# Tuning a minibinder against a plant PPC domain

The target is a PPC domain-containing protein from Phaseoleae, the legume group that includes beans. The sequence used here may be a single domain of the full protein.

Target sequence: MLHQKPSSSTTRHHHQSRKRKVGRPVGSKNKPKPLLVIDKANTSVVKHVFIEVPESYDVIRTIVKFARHHQVSIIVLNASGTVSNVTIRNTYCHASPFTLYGPFKLISLTGTYIHNASLSSTLNKDPHCSFGISVSGIKEQCFIGGVGGKVVAQNVVMVAAVIVNKF

The site is a stretch of β-sheet with a helix alongside, and the binder is a miniprotein of 70 residues.

Starting binder sequence: PDFSFKFVYEFELDKDKKLTAKDYSTGKKITYDLSGLSKEEKERVFRRIKREFGMSDRFFEAFFRFFFLQ

Predicted structure:
């Protein structure tokens, strides 16, 4: 009975007829918003970037190095691919981070890295960043939490994000 | 640039349906007019961008799914 509402939403562009159905492999996964509905806006200086993280590289470090080098803030919308290990921490308490080993499918990666132009680099050795992650293993067990350390790509990981240029 | 950021790509679609794709490792930008193109023609444009920028197959599949399936 698990397909109860898969309904499937495949979306045709201008049709509002689907509020959602959700077809296909439904799944309980969230649908990302379509990029094609992004309004043109001279009031927005938002650019979409897509980062390929090669096998064996840390996904978080790759994102942060890119944003630091280009002096931008970055908002990660999602990431997909497979990771070989992931370090997660409980955001509700000061428990030590825990590393999970084995291939996991990325379900979501979201978060922000805020570039501080005053750079108080001297004052803030760690830029303001906060990332949340969820992954699934075999038999659909899922793990959710904050990123507490490395997230290592097992296969190429694609990161979809938005950057905000420095003003 | 002092750093080479292979594997980072920027896409911007403006109100006139012109797609600008940028490869951050080279700074190269390519613009395509997507107006009036069918879905298949748009897919060919993205596959041409894949070849021009040397995207891996796994990355392109994930990127294409994100970009076109919502």
């Amino acid at each position: 009975m698990l397909h109860q509402k898969p309904s499937s939403s495949t979306t045709r562009h201008h049709h509002q007829s689907r509020k959602r159905k959700v077809g296909r492999p439904v799944g309980s996964k969230n649908k990302p918003k379509p990029l094609l509905v992004i309004d043109k806006a001279n009031t927005s200086v938002v650019k979409h970037v897509f980062i390929e993280v090669p096998e064996s590289y840390d996904v978080i470090r790759t994102i942060v190095k890119f944003a630091r080098h280009h002096q931008v803030s970055i908002i990660v919308l999602n990431a997909s691919g497979t990771v070989s290990n992931v370090t997660i921490r409980n955001t509700y308490c000061h428990a030590s981070p825990f590393t999970l080993y084995g291939p996991f499918k990325l379900i979501s990666l979201t978060g922000t890295y805020i570039h501080n132009a005053s750079l108080s680099s001297t004052l803030n050795k760690d830029p303001h960043c906060s990332f949340g992650i969820s992954v699934s293993g075999i038999k659909e067990q899922c793990f959710i939490g904050g990123v507490g350390g490395k997230v290592v790509a097992q296969n190429v990981v694609m990161v979809a994000a938005v950057i905000v240029n420095k003003f | 640039p002092d750093f080479s950021f292979k594997f980072v790509y920027e896409f911007e679609l403006d109100k006139d349906k012109k797609l600008t794709a940028k490869d951050y490792s080279t700074g190269k930008k390519i613009t395509y007019d997507l107006s009036g193109l069918s879905k298949e023609e748009k897919e060919r444009v993205f596959r041409r961008i894949k070849r021009e920028f040397g995207m891996s197959d796994r990355f392109f599949e994930a990127f294409f799914r994100f970009f076109f399936l919502q």

At the start, the binder's first strand pairs with the target strand running from K47 to E52. The binder's second helix covers target F50 and M158, while its loops reach the target helix around F66. Both chains have an F66, so watch which is meant.

All structures and binding outcomes here are computed predictions, not measurements. Each trial makes one swap in the running best and is compared with it.

## Trial 1: K15R

Problem: Binder K15 sits in a loop and has no lasting contact with the target. How does K15R look for binding?

Solution: Unremarkable, with predicted binding about the same. The binder moves, but arginine finds no partner either. Trading one positive side chain for another probably changes little here, and the starting design remains the running best.

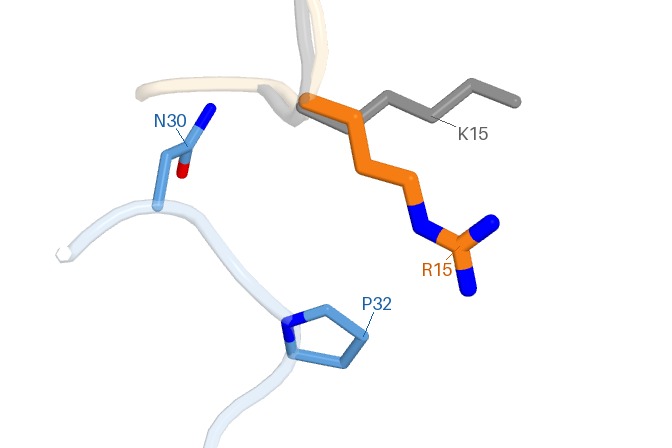
K15R near target N30 and P32, with the old binder laid onto the new pose, the old side chain in gray, the new one in orange and target residues in blue. The close-ups each come from a single predicted structure, whose polar contacts are dashed; only those that persist from model to model count as bonds in the text.

## Trial 2: F7K

Problem: Binder F7, in the loop before the first strand, rests against target E52 and shares a backbone hydrogen bond with it. What is the call on F7K: keep, cut, or indifferent?

Solution: Keep; predicted binding improves. Lysine preserves both interactions, while the pose adjusts and binder F5 leaves target F66 and H69. A positive side chain plausibly suits the acidic E52 better than an oily ring, though no salt bridge appears. F7K joins the running best.

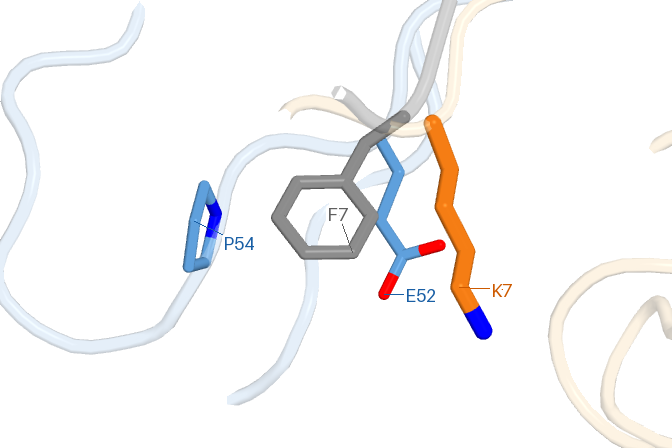
F7K beside target E52 and P54.

## Trial 3: L37D

Problem: Binder L37 is a loop residue with no regular partner on the target. Would L37D make the binder better?

Solution: Probably not; predicted binding looks worse, and leucine stays. Aspartate also makes no stable contact. As the binder resettles, its F5 regains target F66 and its F59 loses target I51. A charge in place of a hydrophobic side chain may disturb the binder's own packing.

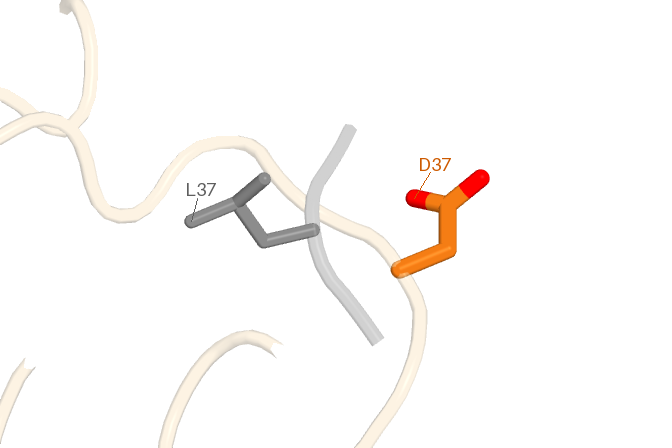
L37D, with the old binder laid onto the new pose and no target residue close enough to draw.

## Trial 4: E10I

Problem: Binder E10, on the first strand, lies against target K47 and V49. How does E10I look for binding?

Solution: Very poor; predicted binding deteriorates sharply, so the swap is dropped. Isoleucine touches the same residues. In the altered pose, binder F5 meets target K65 and F66, and binder Y24 hydrogen-bonds to target H70. These gains apparently cannot make up for losing a negative charge beside K47.

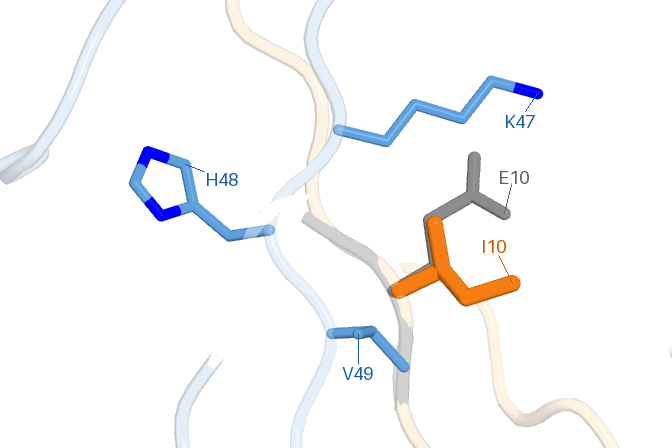
E10I with target K47, H48 and V49, the old binder overlaid on the new pose.

## Trial 5: F63H

Problem: Binder F63 extends from the second helix onto target F50. Is F63H a keep, a cut, or indifferent?

Solution: Cut; modelled binding worsens greatly. The binder adopts a different pose, with histidine against target N78 and A160 instead. The smaller, more polar ring probably cannot sustain the hydrophobic contact with F50 that positions this helix.

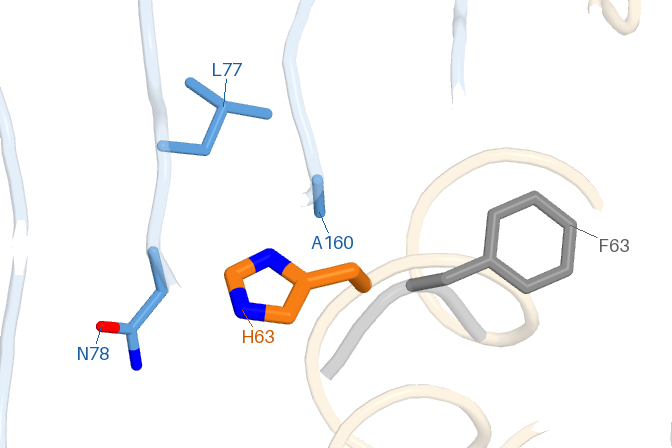
F63H with target L77, N78 and A160, the old binder overlaid on the new pose.

## Trial 6: Y9P

Problem: Binder Y9, within the first strand, forms a backbone hydrogen bond with target F50. Would Y9P make the binder better?

Solution: Probably not; the prediction is far worse, and tyrosine stays. The binder can no longer be placed reliably, so there are no new contacts to interpret. Proline lacks a backbone amide hydrogen and fits poorly in strands, so it likely breaks the pairing between the chains.

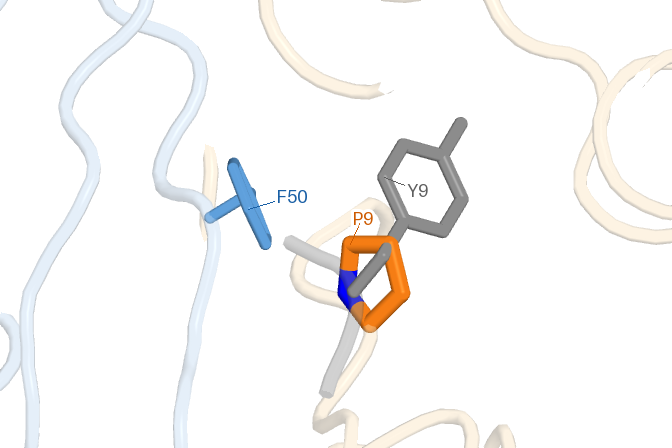
Y9P beside target F50.

## Trial 7: F63Y

Problem: The ring of binder F63, on the second helix, leans on target F50. How does F63Y look for binding?

Solution: Poor; predicted binding deteriorates, and phenylalanine stays. Tyrosine still reaches F50, but the helix sits differently. Binder R58 hydrogen-bonds to the backbone of target V156, binder F66 meets target H48, and binder A62 loses target M158. Together with the histidine result, this suggests that position 63 prefers a wholly nonpolar ring.

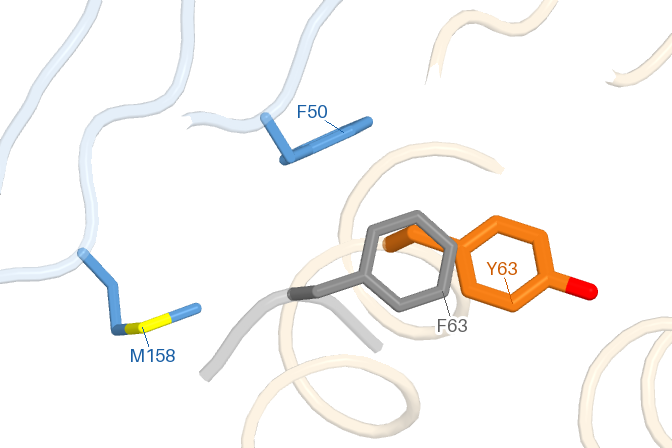
F63Y beside target F50 and M158.

## Trial 8: V8E

Problem: Binder V8, on the first strand, nestles against target I51 and F66. What is the call on V8E: keep, cut, or indifferent?

Solution: Cut; computed binding worsens. Glutamate keeps the same neighbors as the binder moves. Both are hydrophobic, so the likely cost is shielding a charge from water with nothing to balance it.

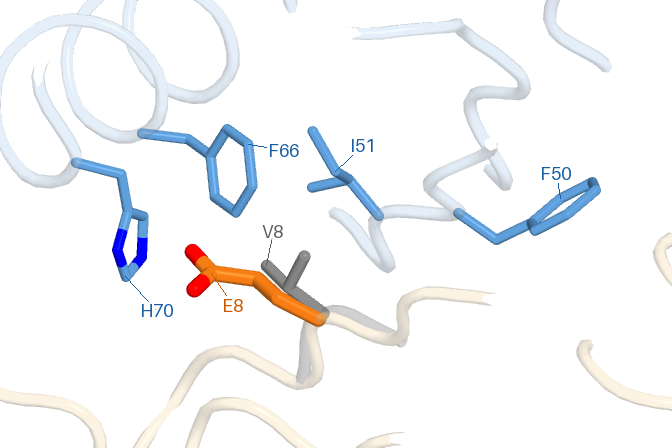
V8E with target F50, I51, F66 and H70, the old binder overlaid on the new pose.

## Trial 9: F67I

Problem: Binder F67, late in the second helix, also touches target F50. Would F67I make the binder better?

Solution: Probably not; predicted binding looks much worse, and the swap is discarded. Isoleucine has no lasting hold on the target, although the repositioned binder brings its R58 against target M158. The shorter, branched side chain probably cannot span the gap to F50, so being hydrophobic seems insufficient here.

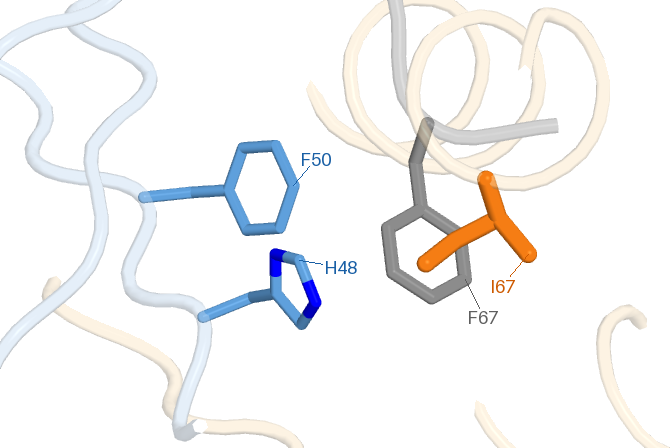
F67I near target H48 and F50.

## Trial 10: K6P

Problem: Binder K6, in the loop leading into the first strand, contacts target T62. How does K6P look for binding?

Solution: Promising: predicted binding improves. Proline retains T62 and adds target I51 and F66, and the adjusted pose brings binder V8 against target V49. The compact ring appears to fit between the target's strand and helix, and it may also stiffen the loop. The running best now carries K6P/F7K.

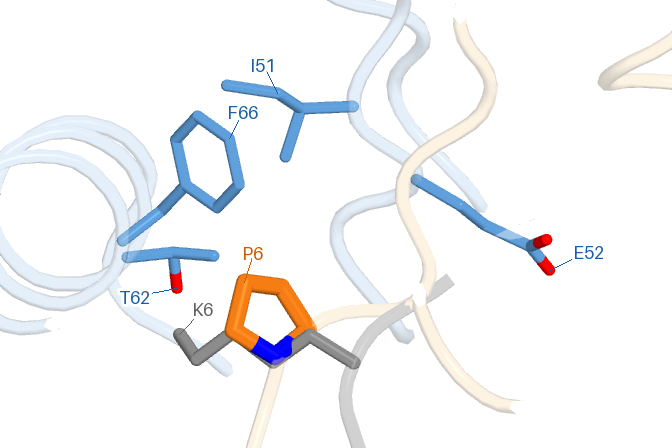
K6P with target I51, E52, T62 and F66, the old binder overlaid on the new pose.

## Trial 11: Y9F

Problem: Binder Y9 pairs with target F50 through the strand backbone. Is Y9F, which removes only the side chain's hydroxyl, a keep, a cut, or indifferent?

Solution: Cut; predicted binding worsens greatly. The backbone bond survives, but the binder moves: its P6 loses target F66, its V8 loses target V49 and its R58 loses target N155. Binder F3 and E12 pick up target K65 and K47, respectively. The hydroxyl may help set the pose indirectly, but the contacts do not show how.

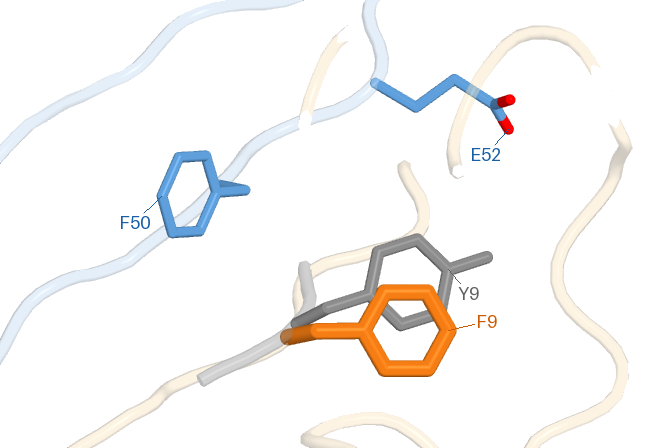
Y9F beside target F50 and E52.

## Trial 12: E10I

Problem: With K6P in place, binder E10 still lies against target K47 and V49. Would E10I make this version of the binder better?

Solution: Probably not; the prediction is again far worse, and glutamate stays. Isoleucine now touches only K47, while binder P6 slips off target F66 and binder V8 off target V49. A large loss in both backgrounds supports the idea that the negative charge near K47 matters.

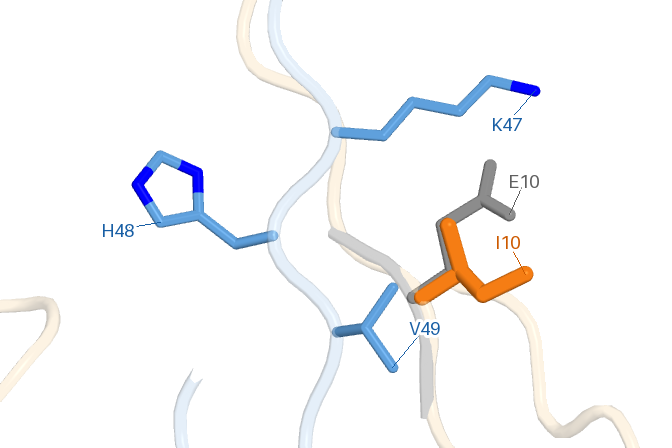
E10I with target K47, H48 and V49, the old binder overlaid on the new pose.

## Trial 13: S4N

Problem: Binder S4, in the opening loop, makes no consistent contact with the target. How does S4N look for binding?

Solution: Poor; modelled binding deteriorates, so serine stays. The binder's placement changes, but asparagine gains no partner, and the contacts leave the loss unexplained.

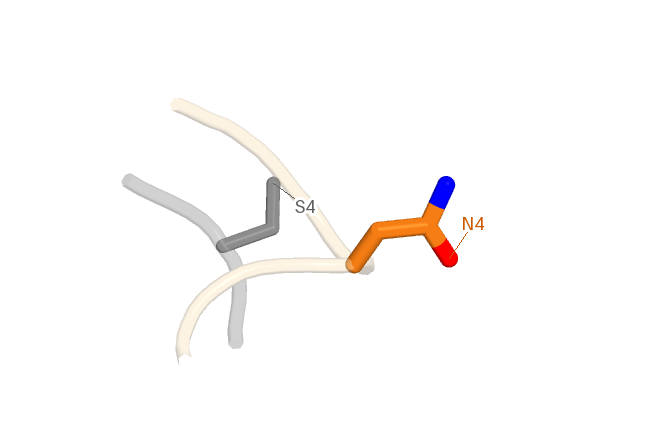
S4N, with the old binder laid onto the new pose and no target residue near enough to show.

## Trial 14: F3A

Problem: In the running best, binder F3 in the opening loop has no stable hold on the target. What is the call on F3A: keep, cut, or indifferent?

Solution: Indifferent; predicted binding is flat. Alanine does not engage the target either, despite some movement of the binder. The large ring seems dispensable, but the swap is not carried forward.

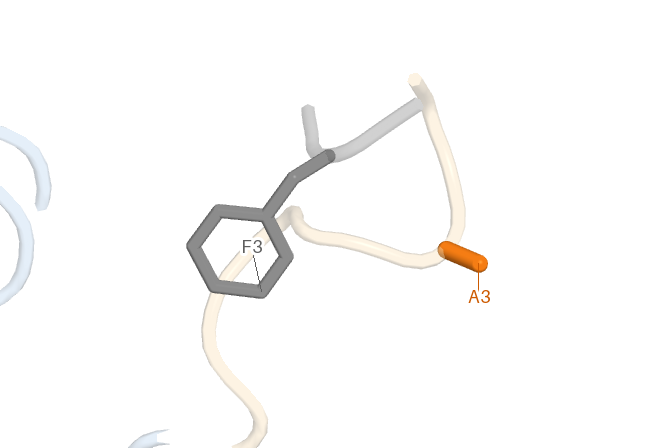
F3A, with the old binder laid onto the new pose and no target residue within drawing range.

## Trial 15: F3P

Problem: Binder F3 remains without a regular target partner. Would F3P, which restricts the loop's backbone, make the binder better?

Solution: Probably not; predicted binding looks unchanged. Proline only grazes target H69 in the adjusted pose. With phenylalanine, alanine and proline faring alike, this position probably contributes little, and the running best keeps F3.

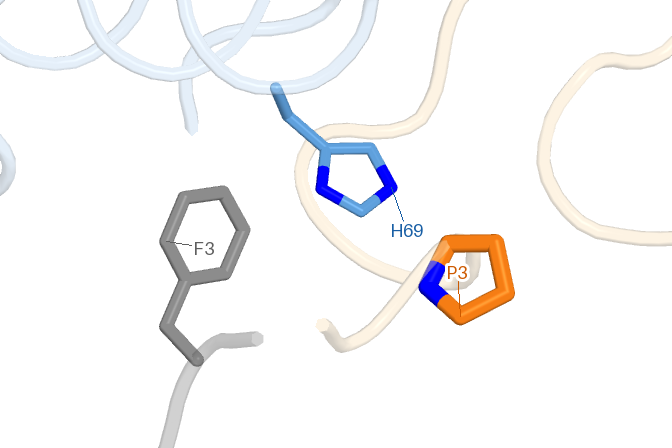
F3P near target H69, the old binder overlaid on the new pose.

## Trial 16: S35A

Problem: Binder S35 lies in a loop and has no persistent target contact. How does S35A look for binding?

Solution: Unremarkable, with computed binding essentially unchanged. The binder resettles without alanine joining the interface. The serine hydroxyl appears unimportant for binding, and the running best stands.

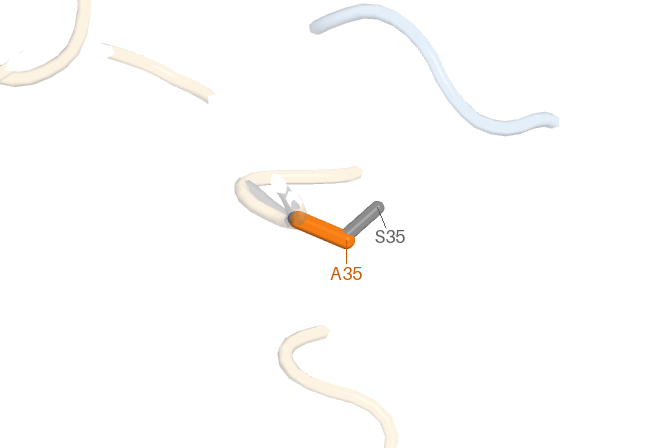
S35A, with the old binder laid onto the new pose and no target residue close enough to draw.

## Trial 17: L37M

Problem: Binder L37 now brushes target R24 from its loop. Is L37M a keep, a cut, or indifferent?

Solution: Indifferent; predicted binding is flat, and leucine stays. The pose moves and the faint contact disappears at no evident cost. Methionine is tolerated where aspartate is not, which fits a role for a hydrophobic side chain within the binder itself.

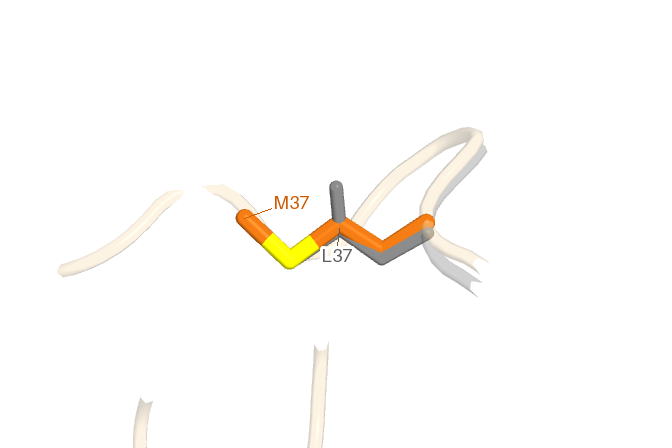
L37M, with the old binder laid onto the new pose and no target residue near enough to show.

## Trial 18: F5A

Problem: Binder F5, in the opening loop, touches the target helix in the starting design but has no lasting contact in the running best. Would F5A make the binder better?

Solution: Probably not; predicted binding looks worse, so phenylalanine stays. The binder moves and alanine likewise finds no partner, so direct contacts offer no explanation. The ring may help shape the loop that presents binder P6 and K7.

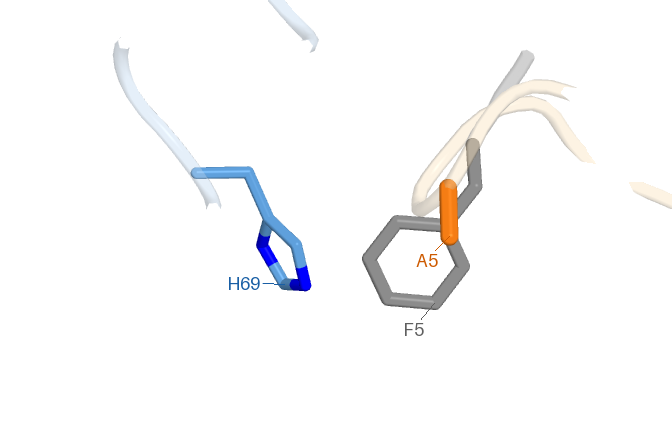
F5A near target H69.

## The best design

The overall best carries K6P/F7K. It is predicted to bind far better than the starting design, and its interface is modelled with confidence.

Final binder sequence: PDFSFPKVYEFELDKDKKLTAKDYSTGKKITYDLSGLSKEEKERVFRRIKREFGMSDRFFEAFFRFFFLQ

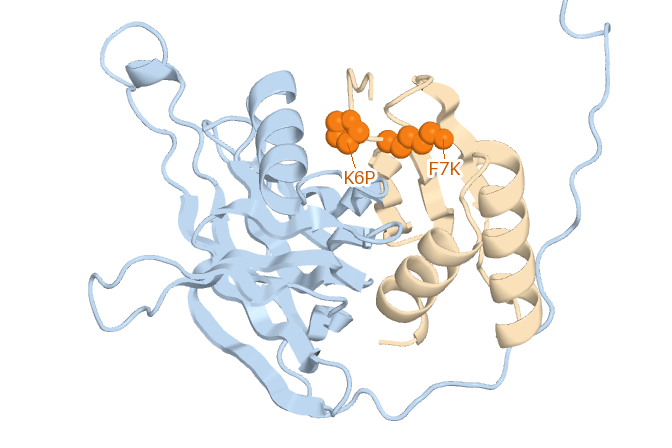
The whole final complex, with the target in pale blue, the binder in pale orange and the K6P/F7K side chains as orange spheres.

## What this target wants from a binder

The predictions favor a strand paired with the target's sheet, with binder K7, Y9 and F11 making backbone hydrogen bonds to target E52, F50 and H48. Along this stretch of the binder, they prefer proline at 6 and a nonpolar side chain at 8, both against target I51 and F66. They also prefer tyrosine at 9 and complementary charges on either side: lysine at 7 beside target E52, and glutamate at 10 beside target K47.

The other main element is an aromatic cluster, in which binder F11, F59, F63, F66 and F67 surround target F50. Phenylalanine beats the alternatives tried at 63 and 67, while the other members are untested. So are binder Y24, against target F66 and H70, binder R58, against target N155 and V156, and binder A62, against target M158.

The predictions argue against a negative charge at binder position 8 or 37, proline or phenylalanine at 9, isoleucine at 10 or 67, and a polar ring at 63. Positions 3, 15 and 35 tolerate the swaps tried. Lack of contact is no guarantee of such freedom, however: the predictions favor keeping binder S4 and F5, although neither holds the target directly.